Substitutions in a minibinder directed at the thioesterase YigI

The target was the medium/long-chain acyl-CoA thioesterase YigI from an Acidobacteriota bacterium. The site comprised a set of β-strands and an adjoining loop, where valines lay among polar and charged residues, chiefly arginines.

Target sequence: MSLSPADLLKVMEERVPFNRLLGIKGESAEPGRAVLVLPVRPDFVGDFRRPALHGGVLSSVIDTAGGMAAWSALAPGETVSTVDLRVDYLEPAGLAGPLRAEAVLVRKGNRVCHVRIRLTQDEKLVAEGTAVYNIHRTKGGAAKVGGG

Starting minibinder, 92 residues: SRQARWRGIGMTEADFITLEDALARIAERYRRLGLPPLSEDDLEDIGILAWILVRFYRAMGFSDRRILRILRGYFSDDEAEVVIETFRRHRQ

This is the structural model for those sequences.
């Protein structure tokens, strides 16, 4: 049985240790779209002299949102892994409020998904991403996958 | 259109020319081998993957031989060989 997009958000929050470490939360998901929220904290600051969040924190939530948007549109037994992620950092993000990532599937092919991501804070676009994910397919049961 | 989507991920006009050549050569290889024709979705997927992987690893200084081995993780042997040969041809 396939997981619903809402079920996938729970897997993302609970079964991925790095997401638990960051505290990434799912706001909503439907096939080809996901919205994630990251509450921010001082540990995320990249430069102690300027309370701007580390770019790695921004890219992490962007990549997770993109993967969720792609995964939510897949058939049962399919998963994704990141092939390419580009992030444009547009404005500094601070500690004033949570980060919100909205990812939308641009195209689902047979082997790849192309996704776009917008990252906002206080309704301001602080970064955006473009990502390509490879679609992995596992055969039902323990059948061997053909040698590549 | 795939060109519009490809432009959105940063491909140039020269990239389009190289990739379209690669896709045409892959389609011809499939015809010569008697394989079912690739769908437009398959061709677009191959183009995106080829562009990302070849350009990325060339920028890292990998030899085309090493890149070919990487491509075989994403493509069939025939697809990977045509991709790397086509990128080599357009480098001149």

All structures and effects on binding were computed by a predictive model rather than measured. Each round made substitutions in the best binder so far, termed the parent.

1. Arginine 5 to leucine with aspartate 45 to threonine weakened predicted affinity. The positions lay in binder helices 1 and 3. Neither the parent nor the variant could be placed reliably on the target, so no contact explained the decline.

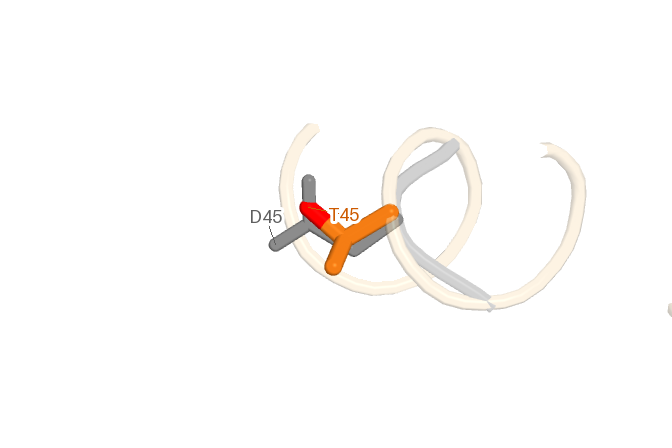
Aspartate 45 to threonine, with the parent laid onto the variant's pose, the old side chain gray and the new one orange; target residues, blue in other close-ups, were too distant to draw. Throughout, dashed lines are the polar contacts of just the one model drawn; the discussion ignores those that don't recur across predictions.

2. Once arginine 5 to isoleucine, isoleucine 9 to histidine and glycine 73 to asparagine were introduced, the modelled interaction remained about the same. These changes in helices 1 and 4 left the binding mode uncertain, and the parent was kept.

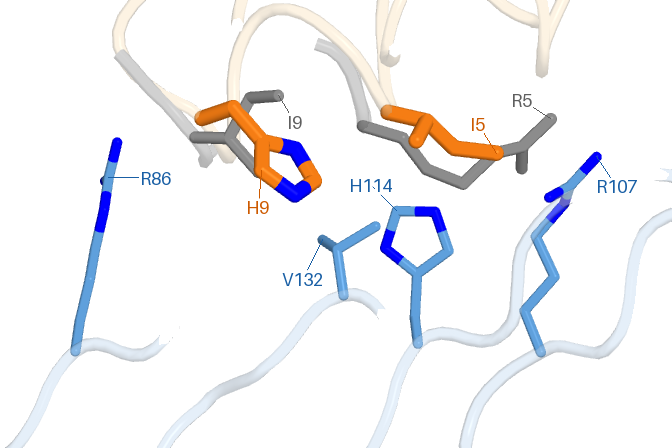
Isoleucine 9 to histidine and arginine 5 to isoleucine near target Arg86, Arg107, His114 and Val132, with the parent laid onto the variant's pose.

3. By the model's reckoning, glutamate 44 to leucine, aspartate 45 to proline and tyrosine 74 to glutamate together gave a weaker binder than the parent. Proline may have distorted helix 3, but without a dependable complex the cause could not be traced.

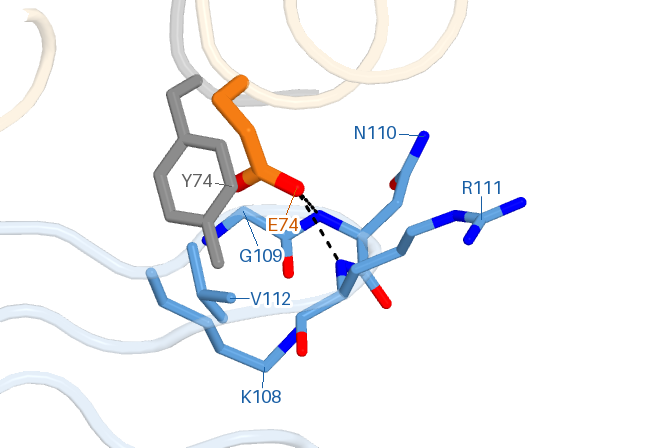
Tyrosine 74 to glutamate near target Lys108 through Val112, with the parent laid onto the variant's pose.

4. Predicted affinity after isoleucine 48 to leucine stood about level with that of the parent. This exchange of isomers in helix 3 left the binder's placement unresolved and was not retained.

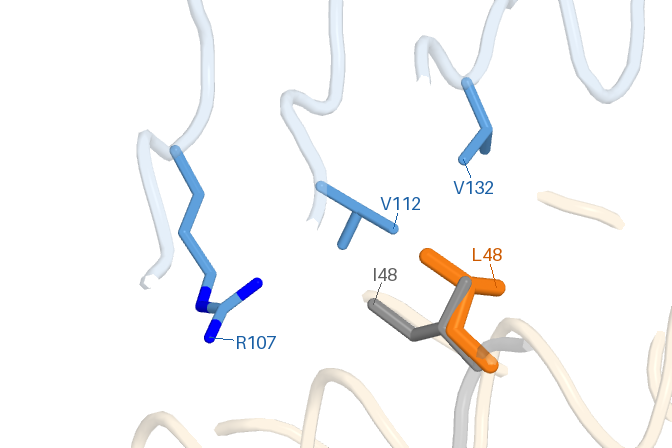
Isoleucine 48 to leucine near target Arg107, Val112 and Val132.

5. Relative to the parent, aspartate 45 to threonine alone weakened the computed association. There were again no trustworthy contacts to compare, although losing a negative charge could be unfavorable against an arginine-rich site. The starting design remained the parent.

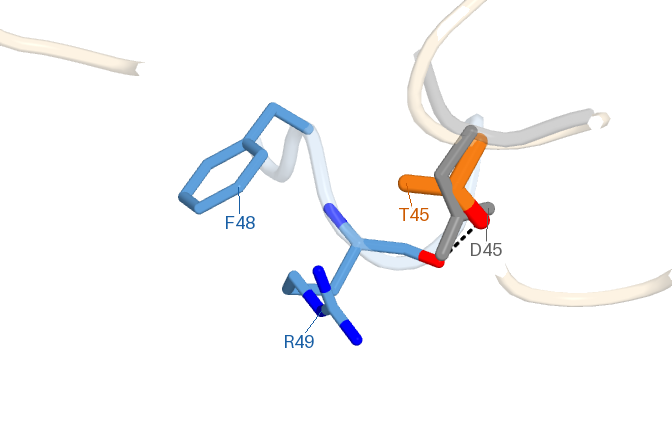
Aspartate 45 to threonine near target Phe48 and Arg49, with the parent laid onto the variant's pose.

6. For this binder, arginine 5 to valine with glutamate 44 to valine greatly helped predicted binding. A well-defined complex appeared, in which both valines, from helices 1 and 3, rested against Arg107 on a target strand. Removing binder Arg5 may have relieved charge repulsion, and small nonpolar groups can cover the aliphatic stem of an arginine. Neither substitution could be credited separately, and both were carried forward.

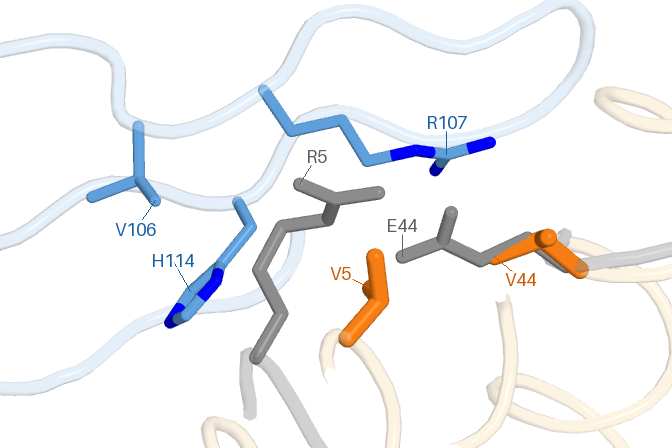
Arginine 5 to valine and glutamate 44 to valine near target Val106, Arg107 and His114.

7. Aspartate 45 to proline sharply weakened predicted affinity. In the parent, Asp45 formed a salt bridge with target Arg107, hydrogen-bonded to the backbone of target Asn110 and Arg111, and lay against target Gly109, Arg111 and Val112. Proline lacks the carboxylate and tends to disrupt helices, either of which could explain why the variant had no settled position on the target.

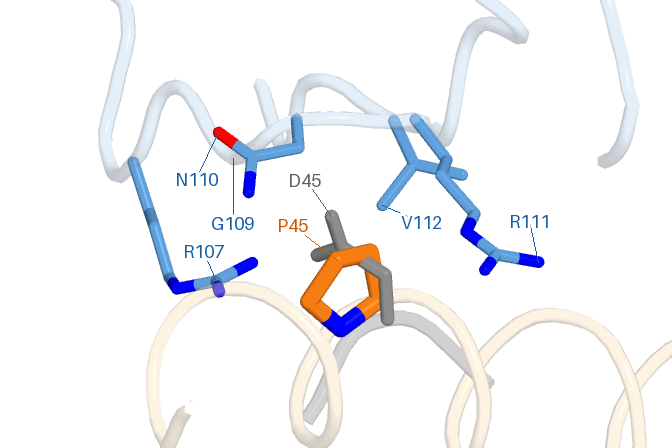
Aspartate 45 to proline near target Arg107 and Gly109 through Val112, with the variant laid onto the parent's pose.

8. Once phenylalanine 56 to arginine was introduced, the modelled interaction strengthened. Binder Phe56, in helix 3, had made no persistent contact, whereas arginine formed a salt bridge with target Asp84 and a hydrogen bond to the backbone of target Val83. The gain probably came from giving this strand a polar partner. The variant became the parent.

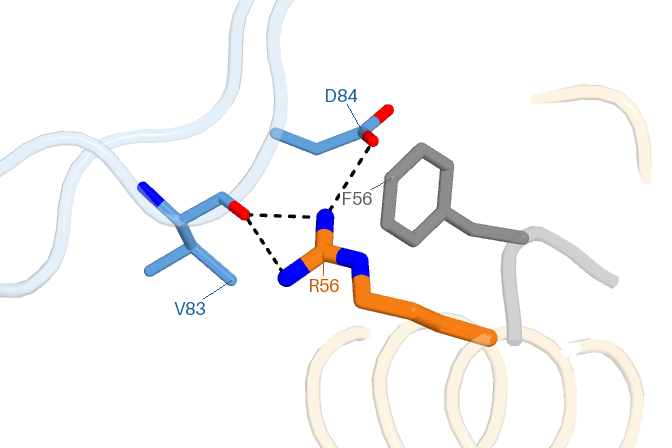
Phenylalanine 56 to arginine near target Val83 and Asp84.

9. By the model's reckoning, isoleucine 48 to leucine, alanine 59 to phenylalanine and arginine 69 to glutamate made a weaker binder than the parent. Binder Ile48 had sat against target Val112 and Val132, while leucine only grazed target Arg107 and Val112. Binder positions 59 and 69 had no lasting contact before or after, so poorer hydrophobic packing at 48 was a plausible cause, though not an isolated one.

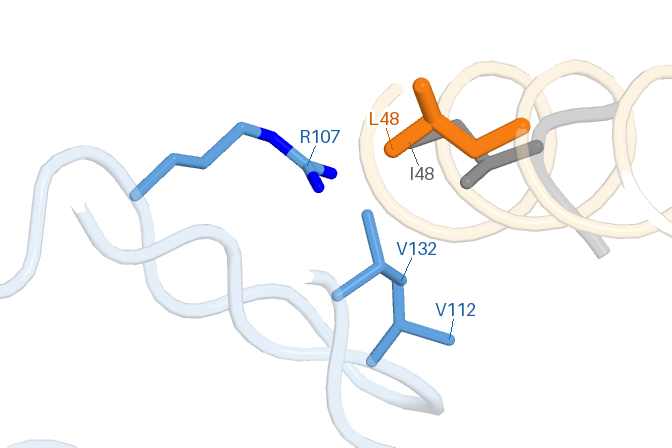
Isoleucine 48 to leucine beside target Arg107, Val112 and Val132.

10. Expected affinity after aspartate 42 to glutamine and aspartate 77 to tyrosine stood below that of the parent. In helix 3, Gln42 still touched target Asn110 but lacked the aspartate's hydrogen bond to it and its salt bridge with target Arg111. Binder Ser39 also lost its hydrogen bond to target Asn110. Position 77, in helix 5, engaged the target with neither side chain, which suggested a loosened hold on the target loop as the cause.

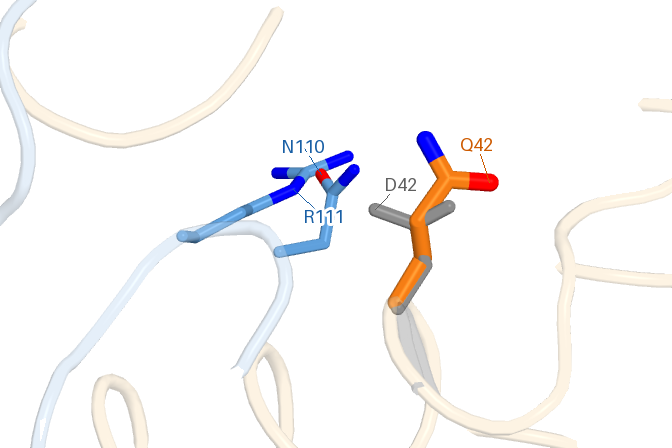
Aspartate 42 to glutamine near target Asn110 and Arg111.

11. Relative to the parent, valine 5 to tyrosine with arginine 72 to glutamate weakened the predicted association. Tyrosine kept the valine's contact with target Arg107 and added packing and a hydrogen bond with target His114. Position 72, in helix 4, had no consistent partner in either form. The contacts therefore did not account for the loss.

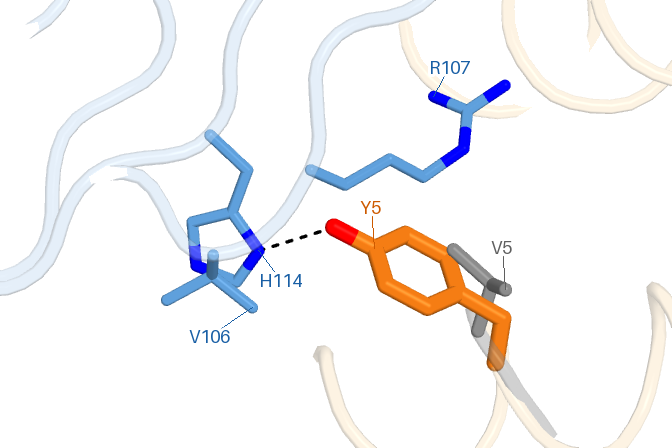
Valine 5 to tyrosine near target Val106, Arg107 and His114.

12. For this binder, aspartate 41 to asparagine, isoleucine 46 to tyrosine and aspartate 77 to serine severely hindered computed binding. In helix 3, Asn41 made hydrogen bonds to target Arg107 in place of a salt bridge, and Tyr46 merely brushed target Arg111, against which isoleucine had packed. Binder Tyr74 gained a backbone hydrogen bond to that arginine, but binder Asp42 and Glu79 lost their salt bridges with it, and Asp42 no longer packed against target Asn110. Lost charge pairing probably mattered, although no single substitution could be blamed.

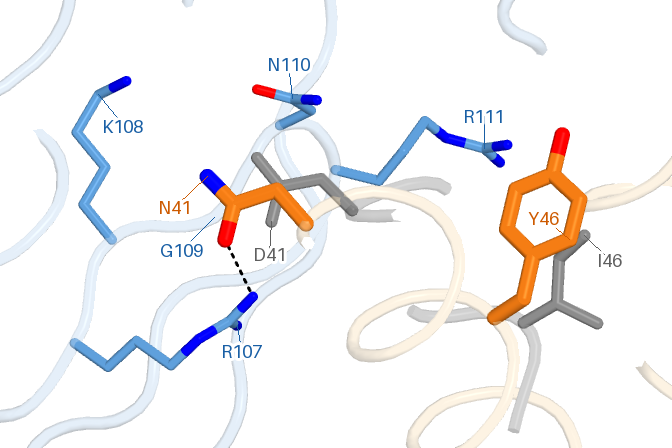
Aspartate 41 to asparagine and isoleucine 46 to tyrosine near target Arg107 through Arg111.

13. Aspartate 45 to histidine, arginine 56 to tyrosine and serine 76 to glutamate greatly weakened predicted affinity. The binder could no longer be positioned with confidence. Its loop residue Ser76 had made no stable contact, whereas Asp45 and Arg56 had paired with target Arg107 and Asp84, respectively, so removal of one or both charges was the likelier cause.

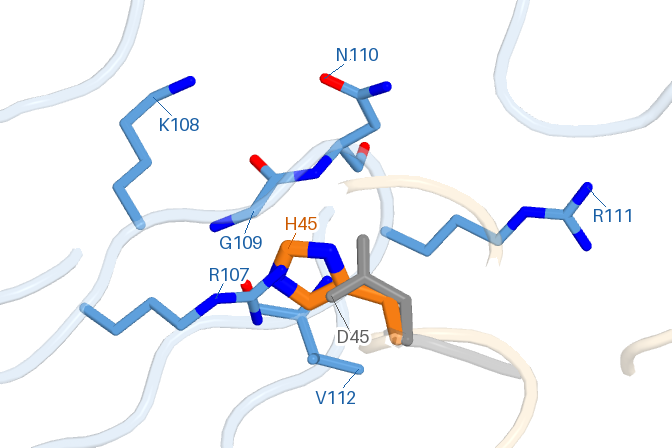
Aspartate 45 to histidine near target Arg107 through Val112, with the variant laid onto the parent's pose.

14. Once aspartate 45 to asparagine was introduced, the modelled interaction weakened drastically. The parent's contacts with target Arg107 and the neighboring loop gave way to an undefined binding mode. Asparagine is close to aspartate in size and shape but neutral, which implied that the charged carboxylate itself was needed.

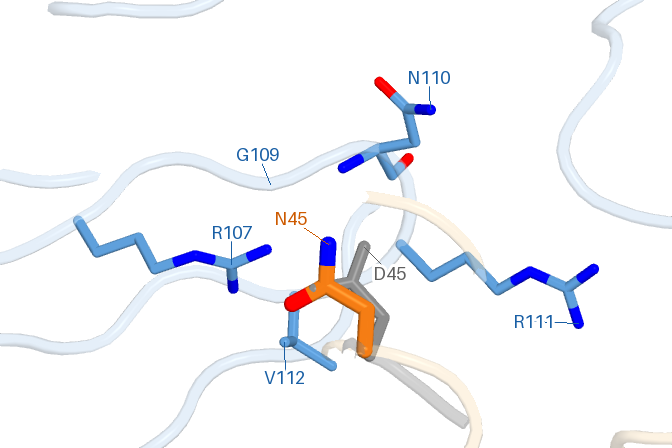
Aspartate 45 to asparagine near target Arg107 and Gly109 through Val112, with the variant laid onto the parent's pose.

15. By the model's reckoning, isoleucine 9 to tryptophan, tyrosine 30 to leucine and glutamate 79 to tryptophan produced a far weaker binder than the parent. Binder Ile9 had leaned on target His114 and made a backbone hydrogen bond to target Arg86. Tyr30, in helix 2, had lightly touched target Arg111, with which Glu79, in helix 5, had formed a salt bridge. The variant gave no reliable complex, leaving added bulk and lost charge as possible explanations.

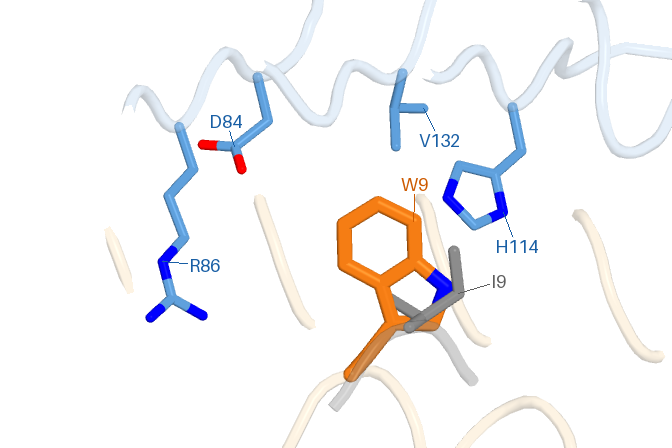
Isoleucine 9 to tryptophan near target Asp84, Arg86, His114 and Val132.

16. Predicted affinity after serine 39 to aspartate, arginine 56 to asparagine and phenylalanine 75 to leucine stood above that of the parent. In the binder's loops, Asp39 preserved the hydrogen bond to target Asn110, and Leu75, like phenylalanine, only skimmed target Arg111. Asn56 hydrogen-bonded to target Asp84, giving up the salt bridge and the backbone bond to target Val83. The contacts did not explain the gain, although a more negative binder may have suited the basic site. All three substitutions were retained.

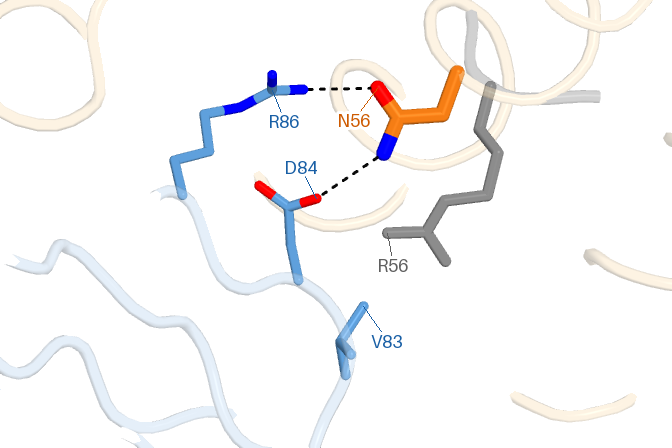
Arginine 56 to asparagine near target Val83, Asp84 and Arg86.

The best design was that of round 16, predicted to bind far better than the start. It differed from the start by Val5, Asp39, Val44, Asn56 and Leu75.

Final sequence: SRQAVWRGIGMTEADFITLEDALARIAERYRRLGLPPLDEDDLVDIGILAWILVRNYRAMGFSDRRILRILRGYLSDDEAEVVIETFRRHRQ

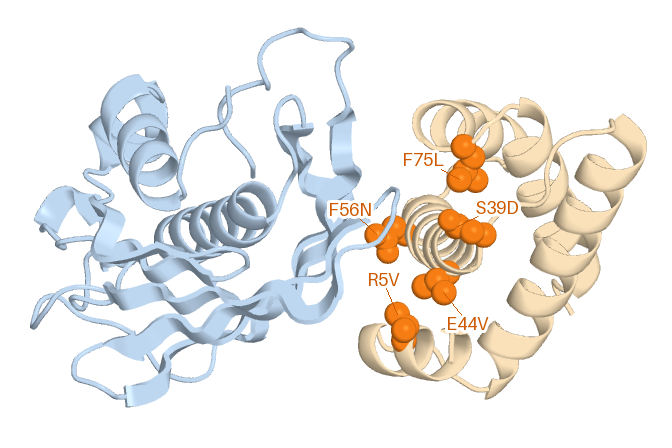
The final complex, with the target pale blue, the binder pale orange and side chains differing from the start as orange spheres.

The predictions favored an interface carried by binder helix 3, with carboxylates facing the target's arginines and loop. Binder Asp45 was the clearest requirement, pairing with target Arg107 while bonding to the loop backbone. Around it, binder Asp41 paired with target Arg107, binder Asp42 and Glu79 with target Arg111, and binder Asp39 and Asp42 hydrogen-bonded to target Asn110.

Aliphatic side chains supplied much of the packing: binder Val5 and Val44 on target Arg107, Ile9 on target His114, Ile46 on target Arg111, and Ile48, Leu49 and Ile52 across target Val83, Val112 and Val132. At binder position 56, the predictions preferred a hydrogen-bond donor for target Asp84, which did not have to be charged. They disfavored every replacement tried for Asp45. On the less direct evidence of combined substitutions, they also argued against neutralizing binder Asp41 or Asp42, exchanging Ile48 for leucine, or placing large aromatic residues at binder positions 5, 9, 46 or 79.